The nanobody in this run covers a patch of loops and short strands on an NfeD-like C-terminal domain-containing protein from Oscillatoriales. A loop bearing a leucine and a glutamine lies at the center, with a glutamate and an arginine on one side and a stretch of accessible backbone on the other. All structures and outcomes here come from computation, not from the lab.

Target: MPQAIEFLGESGMFFSNDKPELFSEAIEGVVEETISSLQPGRVRCFGSYWPAQLYKVECQVTLIPEQTVCIVGRVGITLLVMPR

Starting nanobody: QVQLQESGGGLVQAGGSLRLSCAASGTISSNDSMGWYRQAPGKERELVASILIYDITNYADSVKGRFTISRDNAKNTVYLQMNSLKPEDTAVYYCAVSVQHGGSPSDYTLYWGQGTQVTVSS

In silico complex, binder last:
């Protein structure tokens, strides 16, 4: 049964994949553009560049270009990363 | 240009609650990240909570389970619900917004509010 809030017109809005999907195993990536507390960045993984942002990081963290990071999941096309 | 206006600070007894608000004016989108920082006297400013793209949230260990960050994109407002307050939460709390300017994440401007005092008495 479609929910009313999902209706675009009749059956509600179609929601994009806004829910985080965590990977069963972390994937290694390399920082392409700096990632910090309020600044999404970019990582390179499998020969492609992806937007990336911090996930469940306790302290102020800055991940700088060429640094290796753990890719632990995604939301939409944005990768969720943690320090190694 | 973005202007940030914080409200909701004040004096509260330990164990109490406060809700901070930060209303942003100017050009802001749902793709902008927002956060709360705090600075106690004689200490460095520290991140308290952030809300990133797709409402992914991050918290300092010292506030996890007690504080909740949220935002209302229709009002360009970010909130910090602070529960179970402790004297060590006493600080000036600052709202911050990172506004992206183009197709590159490194092309951003960071805006700061003026701060709102939170004082937690024992």
């Amino acid at each position: 049964m479609p929910q009313a809030i999902e209706f675009l017109g009749e059956s509600g809005m179609f929601f994009s994949n806004d829910k985080p999907e965590l990977f069963s195993e972390a994937i290694e990536g390399v920082v392409e553009e700096t990632i910090s507390s309020l600044q999404p960045g970019r990582v390179r993984c499998f020969g492609s560049y992806w937007p990336a942002q911090l996930y469940k990081v306790e302290c102020q963290v800055t991940l700088i270009p060429e640094q290796t990071v753990c890719i632990v999941g995604r939301v939409g096309i944005t990768l969720l990363v943690m320090p190694r | 240009q973005v202007q940030l206006q914080e409200s909701g600070g004040g004096l509260v007894q330990a164990g109490g609650s406060l809700r901070l608000s930060c209303a942003a004016s100017g050009t802001i989108s749902s793709n902008d990240s927002m956060g709360w920082y705090r600075q106690a006297p004689g200490k460095e400013r520290e991140l308290v909570a952030s809300i990133l793209i797709y409402d992914i949230t991050n918290y300092a260990d010292s506030v996890k389970g007690r504080f909740t960050i949220s935002r209302d994109n229709a009002k360009n407002t970010v909130y910090l619900q602070m529960n179970s307050l402790k004297p060590e939460d006493t600080a000036v709390y600052y709202c911050a917004v990172s506004v992206q300017h183009g197709g590159s994440p490194s092309d951003y401007t960071l805006y700061w509010g003026q701060g709102t005092q939170v004082t937690v008495s024992s």

Residues are numbered sequentially along each chain, not by an antibody scheme. At the start, the binder's S33, Y37, L52 and S98 gather around target L38. CDR2 runs along target Q53 to V57, while CDR3 meets target E33, Q39 and R42. Each trial changes the binder and is compared with the baseline, the best design so far.

## Trial 1: positions 53 and 110

With I53->T + L110->I, the nanobody is predicted to bind better. In CDR2, I53 makes only a backbone hydrogen bond to target Q53. Threonine keeps that bond and adds another, plausibly because its hydroxyl suits the glutamine's polar side chain. In CDR3, L110 grazes target L38, whereas I110 has no lasting contact. Binder Y108 also loses a hydrogen bond to target Q39. Neither change is tested alone, and both enter the baseline.

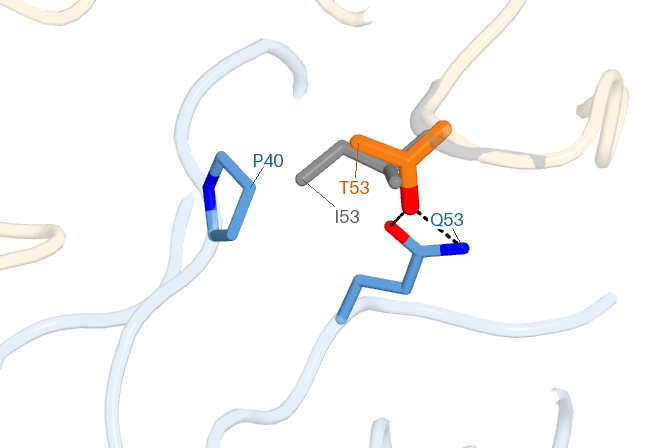
I53->T near target P40 and Q53, with the old side chain in gray, the new one in orange and target residues in blue. Only one of the repeated predictions is pictured each time, with dashes for its possible hydrogen bonds; the text goes by what most predictions agree on, which may be fewer bonds.

## Trial 2: positions 50 and 59

S50->T + Y59->D raises computed binding. Before and after, these CDR2 residues only brush the target, position 50 at S37 and L38, and position 59 at V57 and E58, so their own contacts don't explain the gain. Elsewhere, binder Q100 gains a hydrogen bond to target Q39, and I110 settles against target L38 as Y37 leaves it. Both changes are kept.

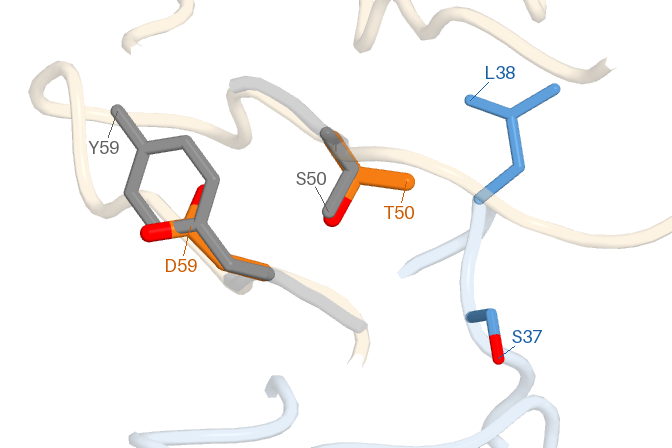
S50->T + Y59->D, shown with target S37 and L38.

## Trial 3: positions 58 and 108

N58->S + Y108->K ranks far worse. Binder N58 hydrogen-bonds to the backbone of target L54, K56 and V57. The shorter serine loses L54, perhaps because one hydroxyl cannot span what an amide can. In CDR3, K108 retains the tyrosine's contact with target Q39 and adds a hydrogen bond to the P40 backbone, but binder Q100 loses its bond to Q39. The baseline stands.

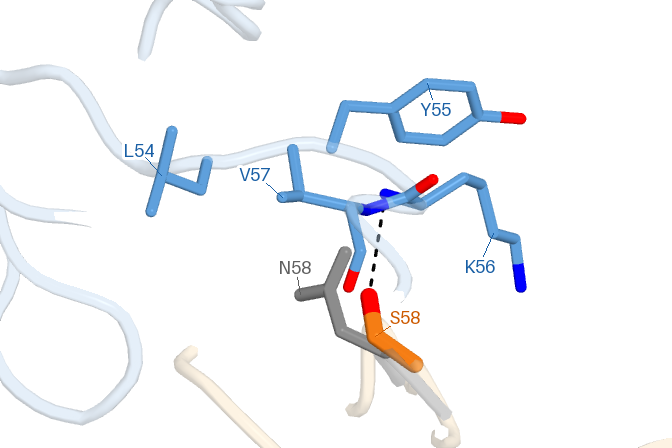
N58->S beside target L54, Y55, K56 and V57.

## Trial 4: positions 33 and 56

By the model, S33->H + I56->L is much less likely to bind. In CDR1, histidine preserves serine's contacts with target L38 and also reaches P40. In CDR2, I56 rests on target P20 and Y55, while leucine trades Y55 for V75 and L80. Binder L52 loses target L38, and N58 loses its bond to target L54. The new shapes may unsettle their neighbors, and both are dropped.

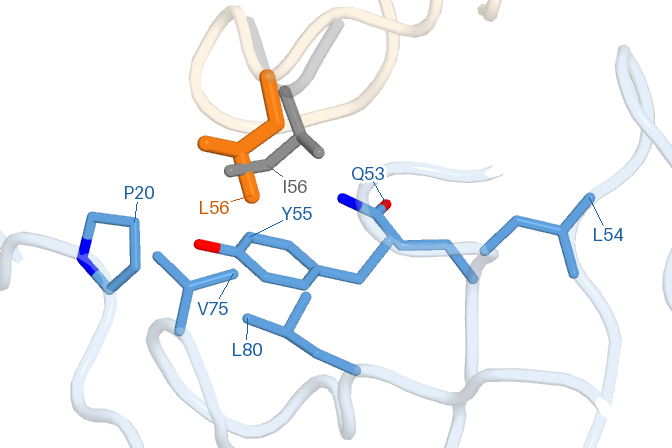
I56->L among target P20, Y55, V75 and L80.

## Trial 5: positions 103 and 108

Computed binding falls sharply with G103->E + Y108->L. In the baseline's CDR3, G103 skims target R42 and Y108 lies against Q39. A glutamate near an arginine looks attractive, but replacing glycine restricts the loop, and leucine offers Q39 nothing polar. These are only possibilities, since the variant has no reliable predicted placement. It is set aside.

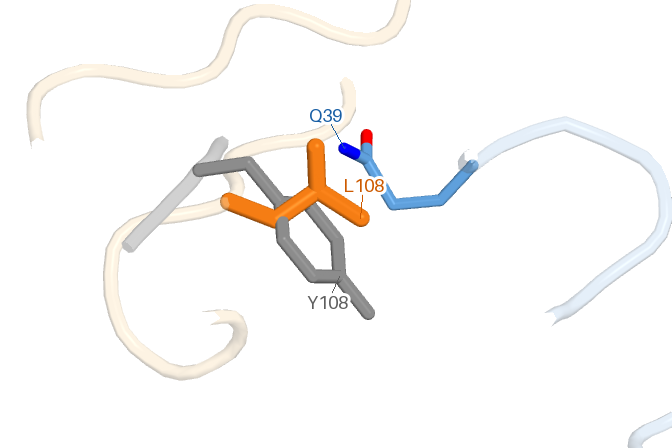
Y108->L near target Q39, laid onto the baseline's pose.

## Trial 6: positions 53 and 98

T53->Y + S98->Q is predicted to bind far worse. Binder T53 hydrogen-bonds to target Q53, while S98 in CDR3 touches target L38 and bonds to Q39. Both replacements are larger and could crowd these close contacts, though the predicted complex is too uncertain to tell. The small residues stay.

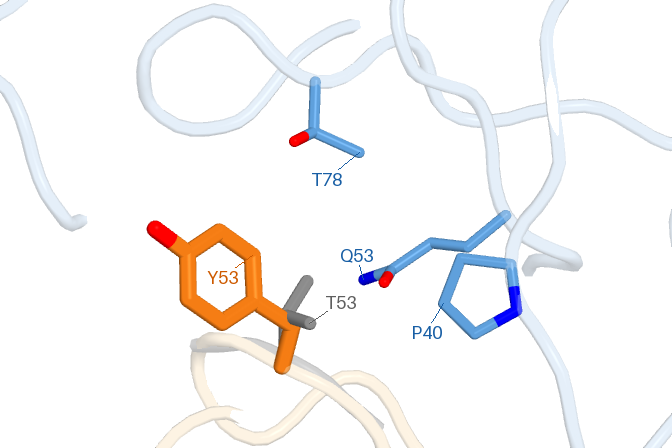
T53->Y overlaid on the baseline's pose, with target P40, Q53 and T78.

## Trial 7: positions 59, 100 and 108

D59->F + Q100->R + Y108->K is computed to be favorable. R100 exchanges the glutamine's hydrogen bond to target Q39 for a salt bridge with E33. K108 keeps the contact with Q39, forms its own salt bridge to E33, and hydrogen-bonds to the backbone of target T34 and P40. Long, positive side chains seem well matched to this acidic residue and the nearby carbonyls. F59, like the aspartate, hardly meets the target.

The same lysine appears in trial 3 without that salt bridge, so its value may depend on its partners, or N58->S may have outweighed it. All three changes join the baseline.

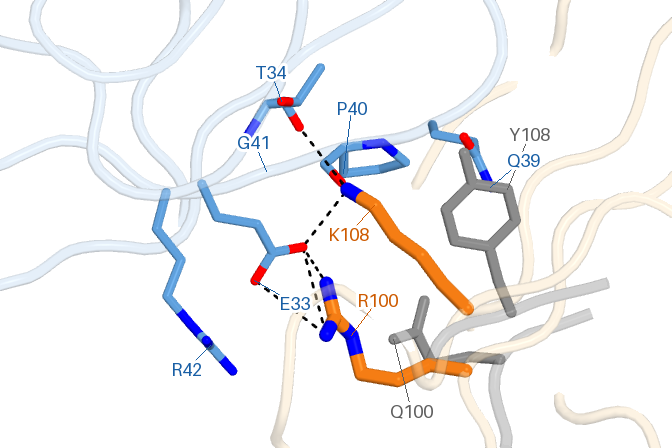
Y108->K + Q100->R, with target E33, T34, Q39 and P40.

## Trial 8: positions 33 and 35

S33->D + G35->R ranks far below the baseline. Both CDR1 positions lie by target L38, with S33 against it and G35 at the edge of contact. Two charges beside a hydrophobic side chain could be costly, and arginine needs much more room than glycine. No dependable pose emerges to check this, and neither change is kept.

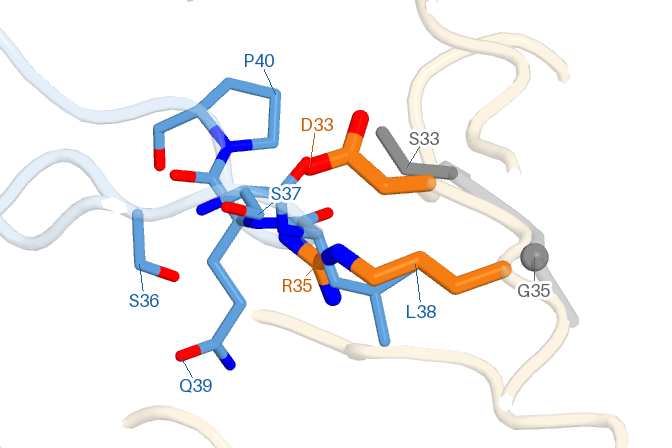
S33->D + G35->R around target S37, L38 and Q39, placed on the baseline's pose.

## Trial 9: positions 50 and 108

T50->S + K108->Y, which restores two starting residues, sends computed binding down steeply. T50 now presses on target L38, while serine, lacking the methyl group, only grazes it. Tyrosine keeps target Q39 but gives up the salt bridge to E33 and the backbone bonds to T34 and P40. Binder I110 also slips off target L38 and Q39. The lysine's lost bonds are a likely factor, though not isolated here. The baseline holds.

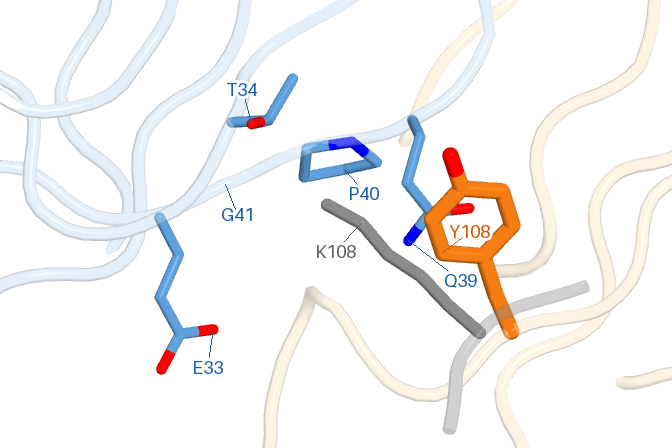
K108->Y next to target E33, T34, Q39 and P40.

## Trial 10: positions 52 and 100

With L52->F + R100->K, the model finds binding much less likely. Phenylalanine keeps leucine's contacts with target L38 and Q53 and adds P40, but binder T53 loses a hydrogen bond to target Q53, and I56 leaves target Y55. The ring may be nudging CDR2 aside. K100 preserves arginine's charge yet loses the salt bridge to target E33, suggesting that reach and shape matter too. Both are discarded.

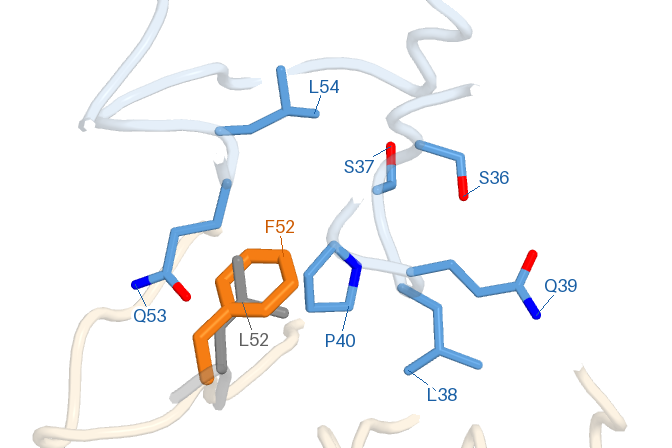
L52->F beside target L38, P40 and Q53.

## Trial 11: positions 52 and 54

L52->A + Y54->D is computed to be strongly unfavorable. Binder L52 fits against target L38 and Q53, and Y54 covers target D18, V75 and G76. Alanine would remove much of that packing, and aspartate would put a negative charge near D18. Both explanations are inferences, as the variant cannot be placed with confidence. The baseline is unchanged.

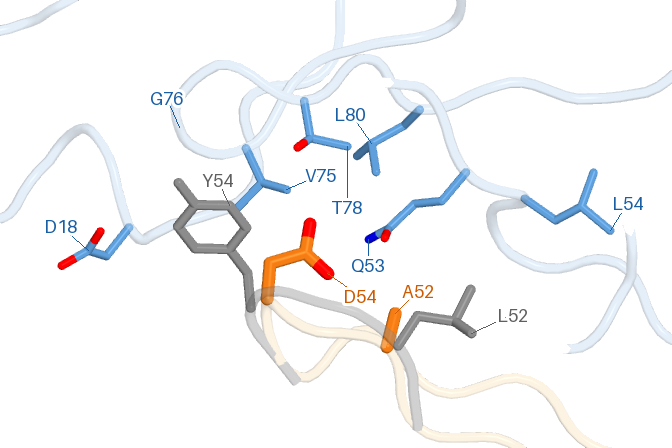
Y54->D + L52->A on the baseline's pose, with target D18, Q53, V75 and G76.

## Trial 12: positions 53 and 100

T53->I + R100->N ranks worse. Isoleucine touches target P40 and retains the backbone bond to target Q53, but lacks threonine's additional hydrogen bond. Asparagine, short and neutral, loses the salt bridge to target E33, and binder K108 lets go of the T34 backbone. The added nonpolar contact apparently fails to repay these polar losses, so T53 and R100 remain.

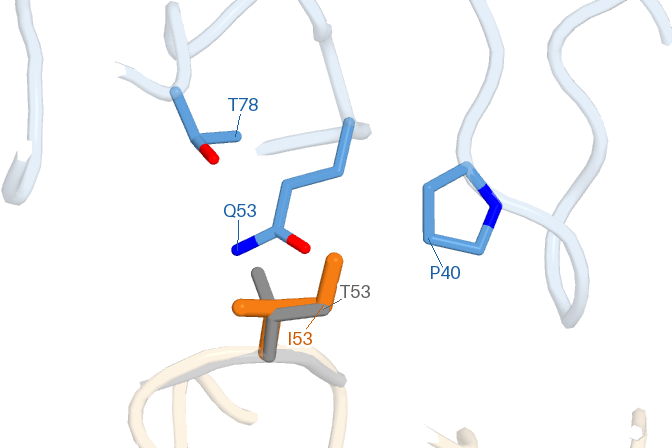
T53->I near target P40, Q53 and T78.

## Trial 13: positions 50 and 52

Predicted binding is far weaker with T50->S + L52->K. In the baseline, both CDR2 residues lean on target L38. Serine would trim one contact, and lysine would bring a charge to the other, probably a poor match for a leucine. The variant's pose is too doubtful to show this, and the pair is dropped.

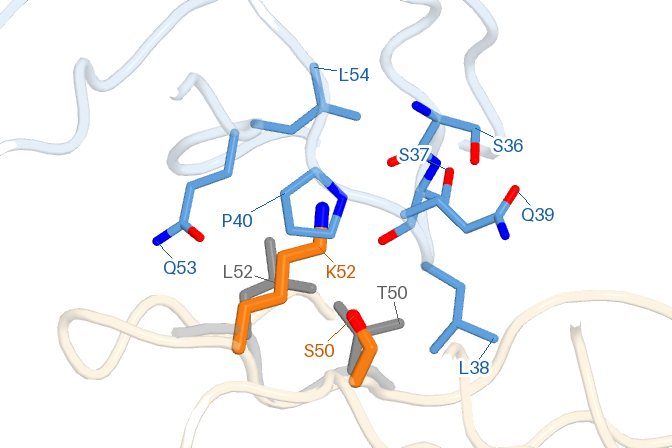
L52->K + T50->S superimposed on the baseline's pose, with target S37, L38 and Q53.

## Trial 14: positions 100 and 108

R100->Y + K108->L makes binding much less likely, by the model. It removes both positive charges that pair with target E33, and leucine's side chain cannot hydrogen-bond to the T34 and P40 backbone. That is a plausible cause, although there is no trustworthy structure to inspect. The baseline keeps its arginine and lysine.

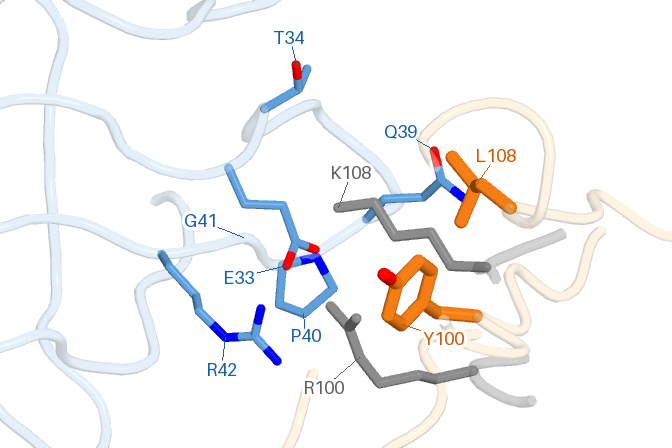
K108->L + R100->Y laid onto the baseline's pose, with target E33, T34, Q39 and P40.

## Trial 15: positions 54 and 103

Y54->V + G103->D brings a large drop in computed binding. Valine is probably too small to replace the tyrosine ring across target D18, V75 and G76. G103, only lightly in contact with target R42, may matter more for the shape of CDR3, which would also fit trial 5. The binding pose is unresolved, and neither change goes forward.

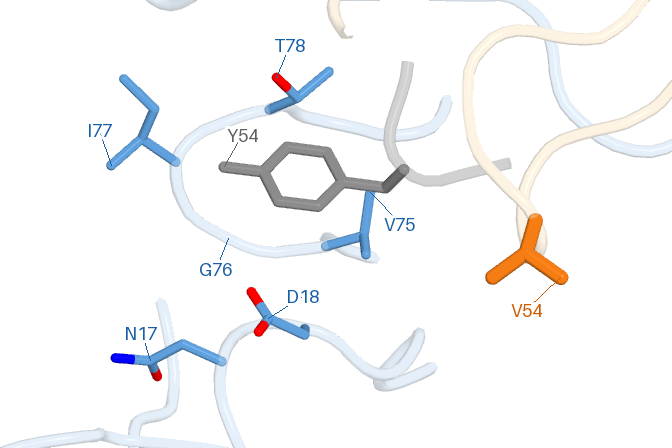
Y54->V on the baseline's pose, near target D18, V75 and G76.

## Trial 16: positions 33, 53 and 105

S33->T + T53->S + P105->A is predicted to bind much worse. T33 still touches target L38. S53 keeps only the backbone bond to target Q53, despite having a hydroxyl, so threonine's branch may help aim that group. Alanine loses most of proline's contact with target E33 and may loosen CDR3. Binder L52 also comes away from target L38. All three are left behind.

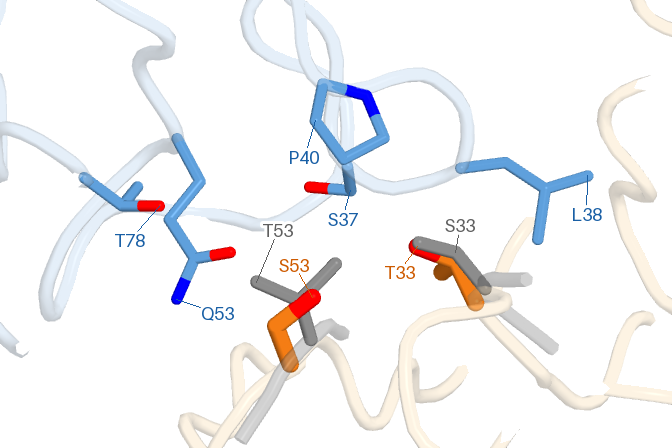
S33->T + T53->S, with target L38, P40 and Q53.

## Trial 17: positions 33, 58 and 105

S33->L + N58->Q + P105->K ranks far worse. Leucine adds bulk where S33 meets target L38, glutamine may overshoot the target backbone that N58 holds, and lysine replaces a rigid proline beside target E33. Without a credible pose, these causes remain guesses. The baseline stays.

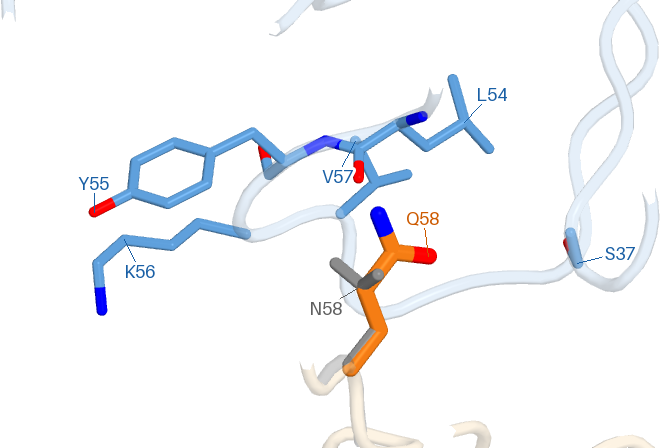
N58->Q overlaid on the baseline's pose, beside target L54, K56 and V57.

## What this target wants

The best design is the one from trial 7. It ranks far better than the start, has a confidently predicted interface, and carries S50->T + I53->T + Y59->F + Q100->R + Y108->K + L110->I.

Final nanobody: QVQLQESGGGLVQAGGSLRLSCAASGTISSNDSMGWYRQAPGKERELVATILTYDITNFADSVKGRFTISRDNAKNTVYLQMNSLKPEDTAVYYCAVSVRHGGSPSDKTIYWGQGTQVTVSS

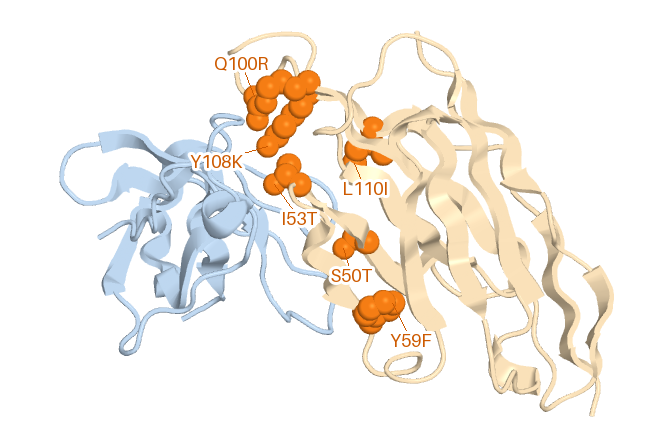
The whole final complex, with the target in pale blue, the binder in pale orange and side chains that differ from the start as orange spheres.

Every trial combines changes, so preferences at single positions are inferred. Around target L38, the predictions favor a close, uncharged fit from binder S33, T50, L52, S98 and I110. Along CDR2, they favor threonine at 53 to hydrogen-bond with target Q53, a broad ring at 54, isoleucine at 56 against target P20 and Y55, and asparagine at 58 to hold the target's backbone. In CDR3, they favor arginine at 100 and lysine at 108 facing target E33, with glycine at 103 and proline at 105 retained. Binder position 59 contributes little direct contact.

The predictions argue against adding charge or much bulk around target L38, shrinking binder Y54, altering the length of N58, or removing the positive charges beside target E33.